Reading a Minibinder Interface on a Bacterial Tyrosine Phosphatase

The binder covers a patch on a bacterial protein-tyrosine-phosphatase made up of one helix, the loop that follows it and the edge of another helix. It is a 69-residue minibinder, and its first two helices lie against this surface.

Target sequence: MKKIRHIIFFCTGNTCRSPMAEGIARKILAKRGVTDMKVESYGLLDLGSVPPAFPAQIACAAHGINISAHRSQKITRQAAEKADLILTMEHMHVDWLIENVSEKLARKAFLITEFGRSDHPAREEPMEIPDPVDEPQRSYNRVFKMLENEIERIISYLITEDKI

Starting binder sequence: SEEEDRQHANIMRFLRQEVRATIASGKQADIEMLRRLFEYALRVFPDFPDHVRQLKALRAEFARLAAQQ

Predicted structure:
Amino acid sequence: MKKIRHIIFFCTGNTCRSPMAEGIARKILAKRGVTDMKVESYGLLDLGSVPPAFPAQIACAAHGINISAHRSQKITRQAAEKADLILTMEHMHVDWLIENVSEKLARKAFLITEFGRSDHPAREEPMEIPDPVDEPQRSYNRVFKMLENEIERIISYLITEDKI
Amino acid sequence: SEEEDRQHANIMRFLRQEVRATIASGKQADIEMLRRLFEYALRVFPDFPDHVRQLKALRAEFARLAAQQ
């Protein structure tokens, strides 16, 4: 099994959830002493290279994470093919990548709440990371915590499985 | 609470970093963006008088520095 050296976080606009996830992952990897991981984030939409939403920047800043330099970018086939792992916020993001970018992404694109769970019980539907757009700052703070918990779990899983 | 005060201190440190970077760049678009970020921050933290005072003071400092450009 190939080591993981390049992780992409993926959401619709690349202005809220995935930039926060990117910042969180960099902080956790640094804390764990992992120095050779490339972390990026992309969106489904081309929004023209815009900064993250203010509430996402504030949610990260509250935890000592600065994402203000991030600019939104649409996923390309080249970026997706170079990545070892693509982590998405919604099940439709996984479906979209497979349908619109490459069927080969089925091997590396996963819903962030499902990746690294071998015995997910029969639930009626998978948990997704809610889109906080049009919601108050506290919703972004809650999404931040959800992302932090999942990313901590995933990085621990990858270390335990000798993938990083 | 202690956690709220720590988070506010982190946010203030972030905003001070953004003030320094924005003044160094001098670009009018960056200055306007940071003004809007301060207005957003003041809207979301209205219930903590000490935090509001600190935010308003930093915003005023930023406005003075931007005017000297």

The patch runs along the target's helical residues F54, P55, I58, A61 and A62 to the polar loop residues N66 and S68, with Q137 to one side. All structures and binding effects here come from computation, not experiment. Each mutant carries one or two binder substitutions and is compared with the parent, the best design up to that point.

Binder Q7, in helix 1, rests on target A62, and binder F45, in helix 2, on target I58. Q7T/F45L: keep or toss?

Result: Either, as predicted binding is about the same, so the parent stays. T7 still meets A62, but L45 only grazes I58. Binder I11 also loses I58, while binder Q17 gains a hydrogen bond to target N66. These changes may offset one another.

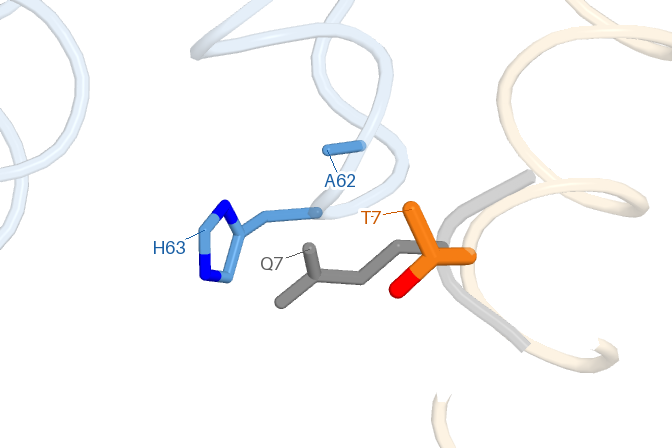
Q7T near target A62 and H63, with the old side chain gray, the new one orange and target residues blue, as in all close-ups. These views use one predicted model apiece and draw its polar contacts as dashes; the discussion ignores those that don't recur across predictions.

Does Q7W, at the same contact with target A62, improve complementarity?

Result: No, predicted binding worsens. W7 touches A62 and gains no other partner, so its bulky, rigid ring may be awkward to fit beside this small alanine.

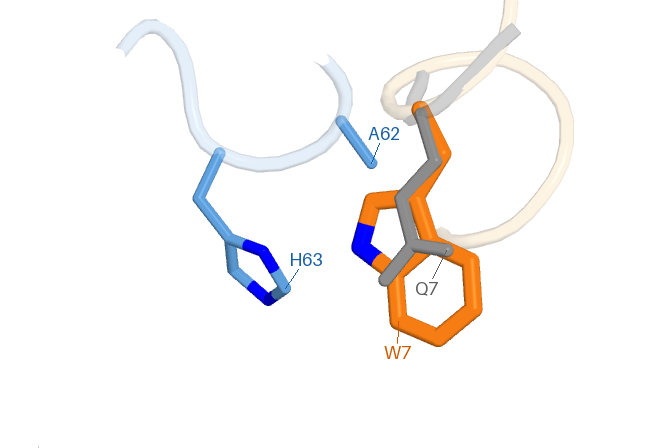
Q7W with target A62 and H63.

Neither binder P46, in a loop, nor H51, in helix 3, makes steady contact with the target. Would P46K/H51F tighten or loosen the grip?

Result: Loosen it greatly, by prediction. Neither new residue engages the target, so contacts do not explain the loss. The binder's own fold may suffer, but the two substitutions cannot be judged separately.

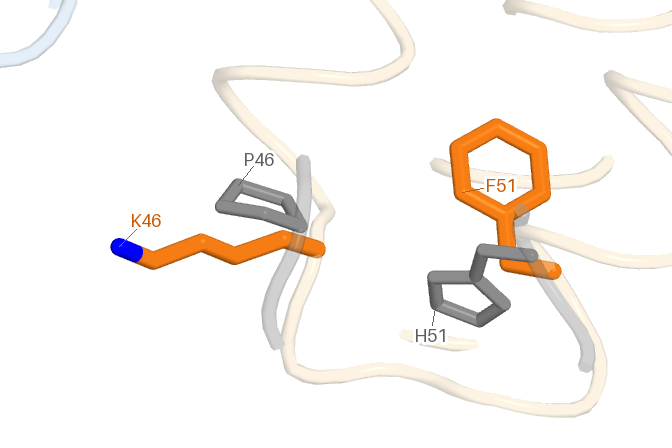
P46K/H51F, with no target residue close enough to draw.

Binder R13 sits in helix 1 without a steady target contact. Should the R13Y mutant bind worse than the parent?

Result: No, it is predicted to bind better and becomes the parent. Y13 has no steady contact either. Removing a positive charge near the interface may help, though that is only an inference.

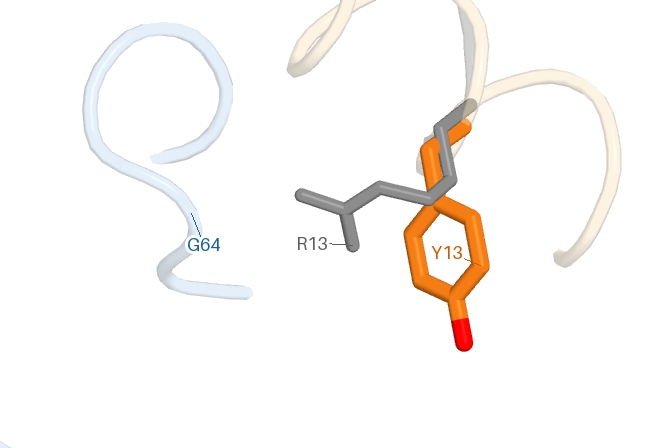
R13Y with target G64.

Binder R36, in helix 2, lies against the ring of target F54. Is R36E one to keep or toss?

Result: Keep; modelled binding improves, and R36E joins R13Y in the parent. E36 also lies against F54. With the partner unchanged, the gain may come from the reversed charge or the shorter side chain.

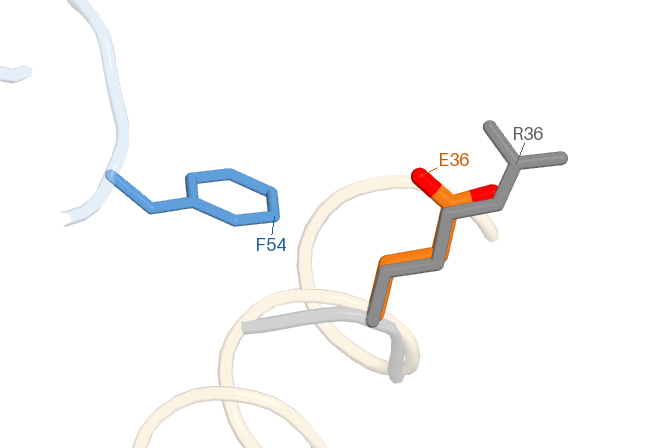
R36E with target F54.

Binder R6, early in helix 1, has no lasting contact with the target. Does R6A make for a better interface?

Result: No, computed binding worsens. A6 has no such contact either, leaving the loss unexplained. Removing an arginine evidently does not help everywhere.

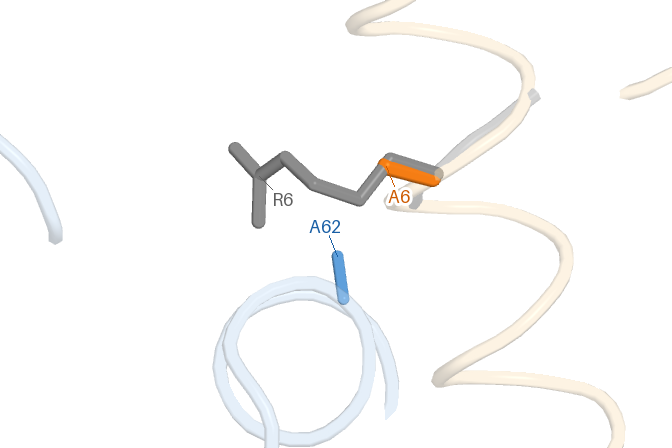
R6A with target A62.

Binder Y13 and P46 both lack steady target partners. Would Y13E/P46E strengthen or weaken the hold?

Result: Strengthen it, the prediction says, and both substitutions are carried forward. Neither glutamate engages the target, but binder Q17 gains a hydrogen bond to target N66. That bond also appeared with Q7T/F45L without a net gain, so it may not be the cause. Added negative charge could help, though neither substitution can take the credit alone.

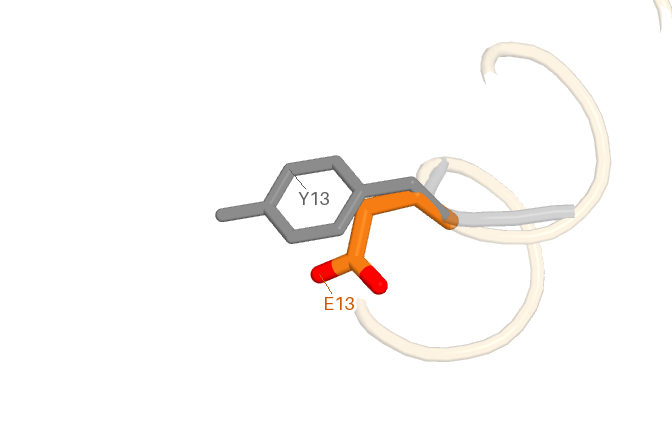
Y13E, with no target residue near enough to show.

Binder Y40, in helix 2, touches target F54, P55, I58 and Q137, and hydrogen-bonds to Q137. Should Y40I bind worse than the parent?

Result: Yes, it is predicted to. I40 keeps the three nonpolar partners but loses Q137 entirely. Binder I11 loses target I58, while binder L37 picks up target Q57. Isoleucine probably lacks both the reach and the hydroxyl that let tyrosine span the nonpolar patch and a polar neighbor.

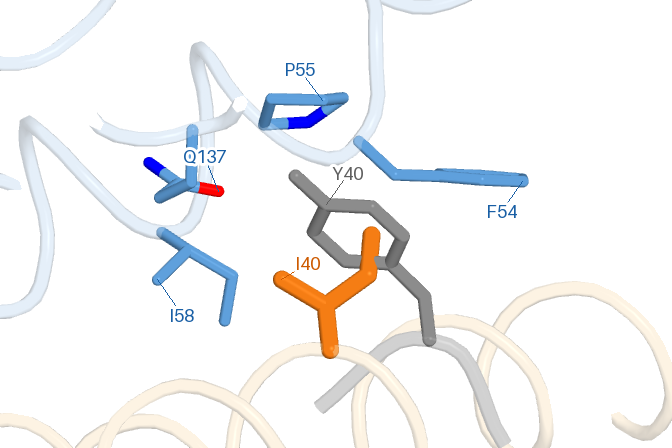
Y40I with target F54, P55, I58 and Q137.

Binder Q7 still rests on target A62. Q7M: keep or toss?

Result: Either; predicted binding hardly moves, and the parent stays. The flexible M7 touches target H63 as well as A62, but the extra contact brings no clear benefit.

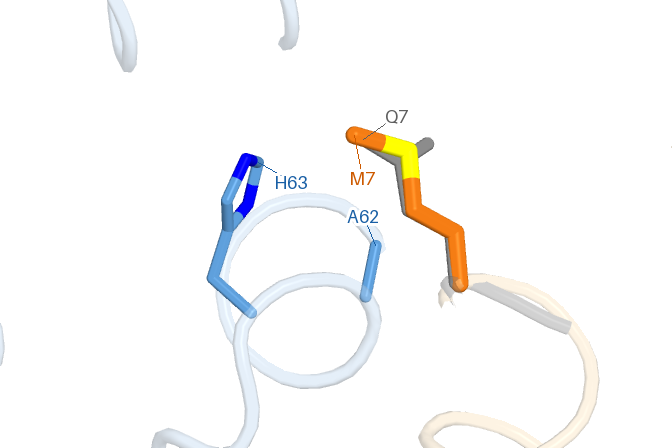
Q7M with target A62 and H63.

Does Q7E, which puts a charge at that contact with target A62, improve the fit?

Result: No, modelled binding is essentially unchanged. E7 keeps A62, while binder Q17 loses its hydrogen bond to target N66. Position 7 seems to accept varied chemistry short of tryptophan's bulk.

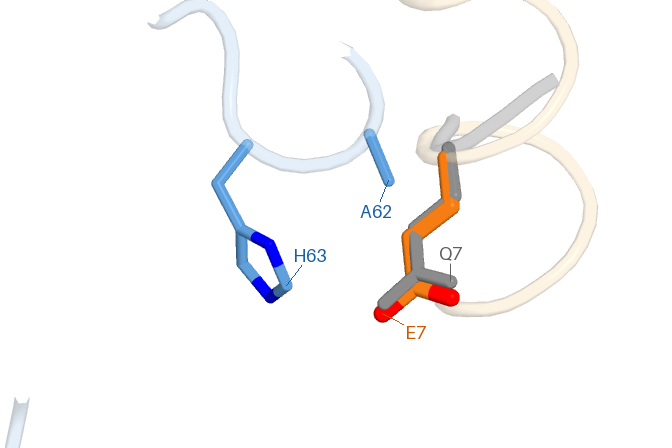
Q7E with target A62 and H63.

Binder E36 lies against target F54. Would E36D tighten or loosen the grip?

Result: Likely neither, by prediction, so E36 stays. D36 keeps the contact with F54. The two acids perform alike, suggesting that their exact length matters little here.

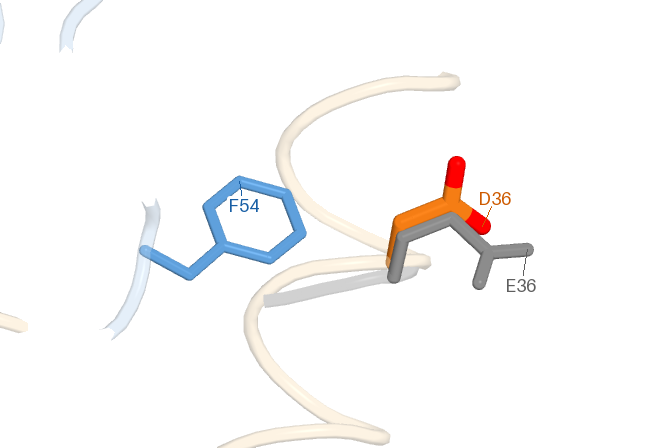
E36D with target F54.

Binder I11, in helix 1, nestles against target I58, A61 and A62, and binder L37, in helix 2, against F54 and I58. Should I11Y/L37V bind worse than the parent?

Result: Yes, far worse by prediction. The mutant cannot be placed reliably on the target, so no new contacts can be described. Tyrosine may crowd the nonpolar center, or valine may leave a gap; the pair does not reveal which.

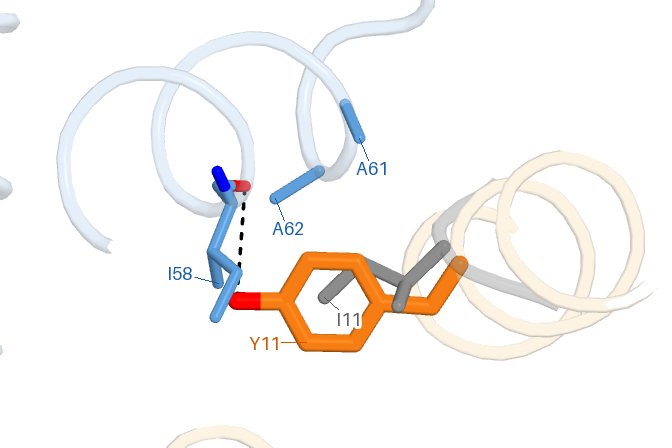
I11Y with target I58, A61 and A62.

Binder F14, in helix 1, covers target A61, N66 and S68. Keep or toss F14L?

Result: Toss; predicted binding falls sharply. L14 retains A61 and N66 but no longer reaches S68. A broad aromatic face probably covers this junction of helix and loop better than a smaller, branched side chain.

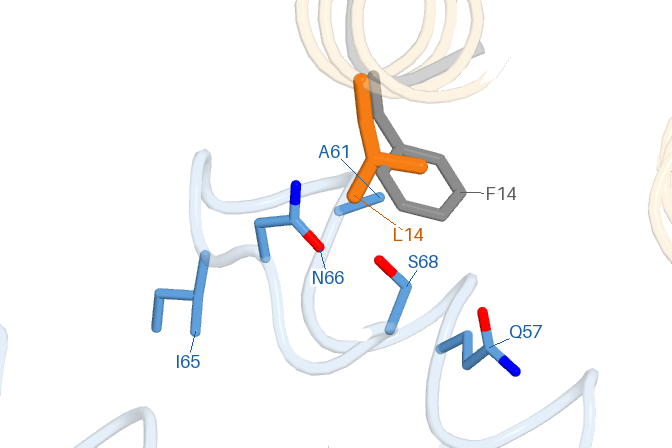
F14L with target Q57, A61, I65, N66 and S68.

Binder Q17, in helix 1, hydrogen-bonds to target N66. Does Q17S improve complementarity?

Result: No, computed binding is about the same, and Q17 stays. The shorter S17 has no steady target contact, which suggests that this hydrogen bond contributes little.

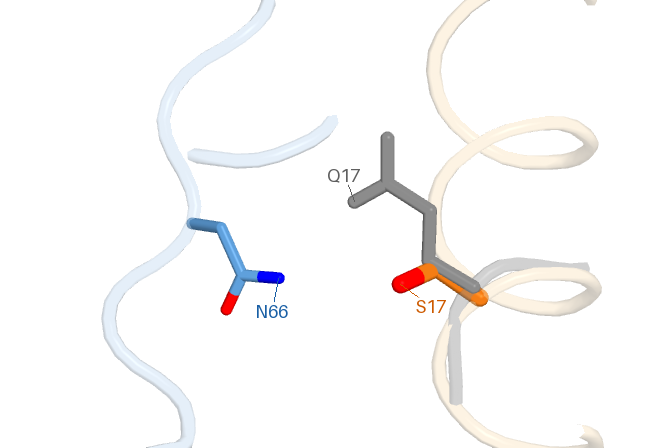
Q17S with target N66.

The parent retains F14 against target A61, N66 and S68. Would F14W firm up or relax the hold?

Result: Neither, as far as the prediction shows, so F14 stays. W14 touches target Q57, I58, A61 and N66 and hydrogen-bonds to S68. Meanwhile binder Q17 loses its bond to N66, and binder L37 loses I58. The larger ring seems to supply the coverage that leucine lacks, but at a cost to its neighbors.

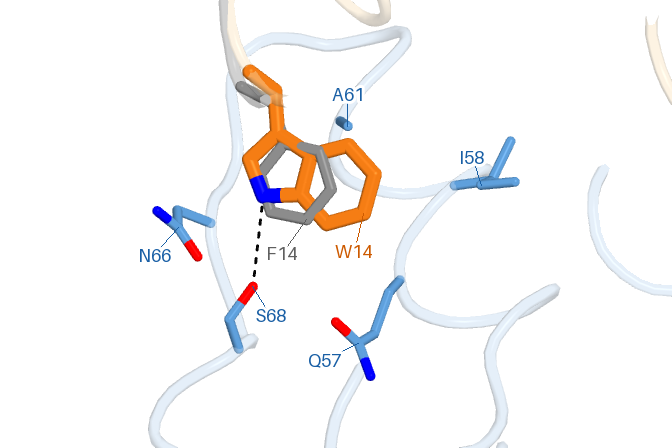
F14W with target Q57, I58, A61, N66 and S68.

Binder N10, in helix 1, touches target A62 and hydrogen-bonds to its backbone. Should N10Q bind worse than the parent?

Result: Yes, predicted binding is much worse. Q10 touches A62 and G64, but the backbone hydrogen bond is gone. One extra methylene probably carries the amide past a partner that has little freedom to follow.

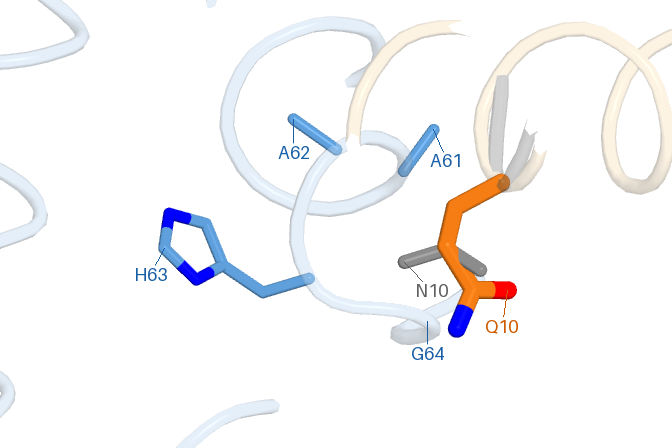
N10Q with target A61, A62, H63 and G64.

In the current parent, binder E18, in helix 1, hydrogen-bonds to target N66 and S68. E18Q: keep or toss?

Result: Either; modelled binding is about level, and E18 stays. Q18 keeps the bond to S68 and loses the one to N66. Neither the charge nor the second bond appears essential.

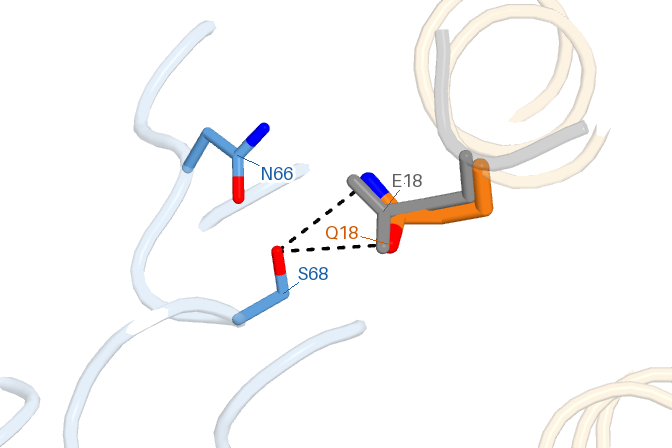
E18Q with target N66 and S68.

Binder L37 sits against target F54 and I58. Does L37M give a better match to this surface?

Result: No, predicted binding is much the same, and L37 stays. M37 keeps F54 and trades I58 for Q57. A flexible nonpolar side chain of similar size apparently serves about as well.

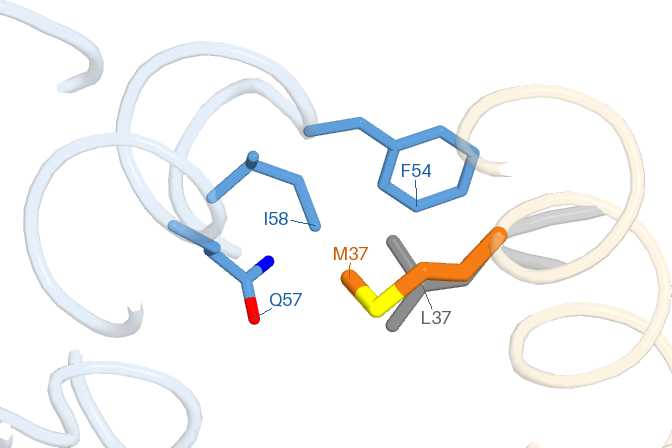
L37M with target F54, Q57 and I58.

The best design overall is the parent produced by Y13E/P46E, which differs from the start by R13E/R36E/P46E. It is predicted to bind far better than the starting binder, and its interface is modelled with confidence.

Final binder sequence: SEEEDRQHANIMEFLRQEVRATIASGKQADIEMLRELFEYALRVFEDFPDHVRQLKALRAEFARLAAQQ

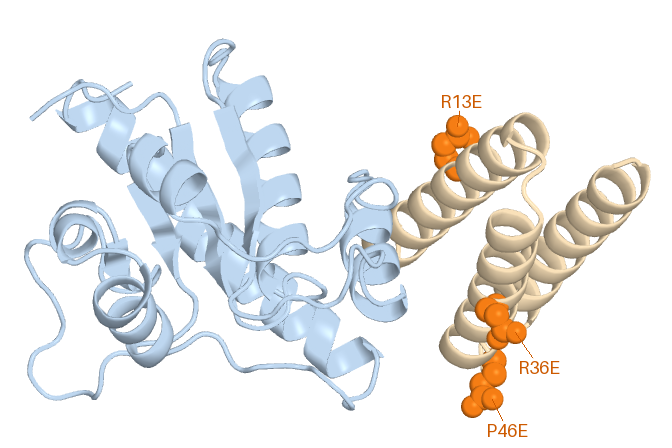
The whole final complex, with the target pale blue, the binder pale orange and the side chains that differ from the start as orange spheres.

For this target, the predictions favor nonpolar cover over F54, P55, I58, A61 and A62, edged with well-placed hydrogen bonds. On the binder, they favor asparagine at 10 to meet the backbone of target A62, phenylalanine or tryptophan at 14 beside the target's loop, and tyrosine at 40 to reach target Q137. Binder I11 and leucine or methionine at 37 fill the center, flanked by M33 and V44, which are untested. Binder positions 7, 17 and 18 are more forgiving.

The predicted gains come from around this core: an acid at binder position 36, and glutamates at 13 and 46, tested as a pair and without steady target contacts. The predictions argue against lengthening N10, shrinking F14 to leucine, replacing Y40 with isoleucine, putting tryptophan at 7 or trimming R6 to alanine, and against the pairs I11Y/L37V and P46K/H51F.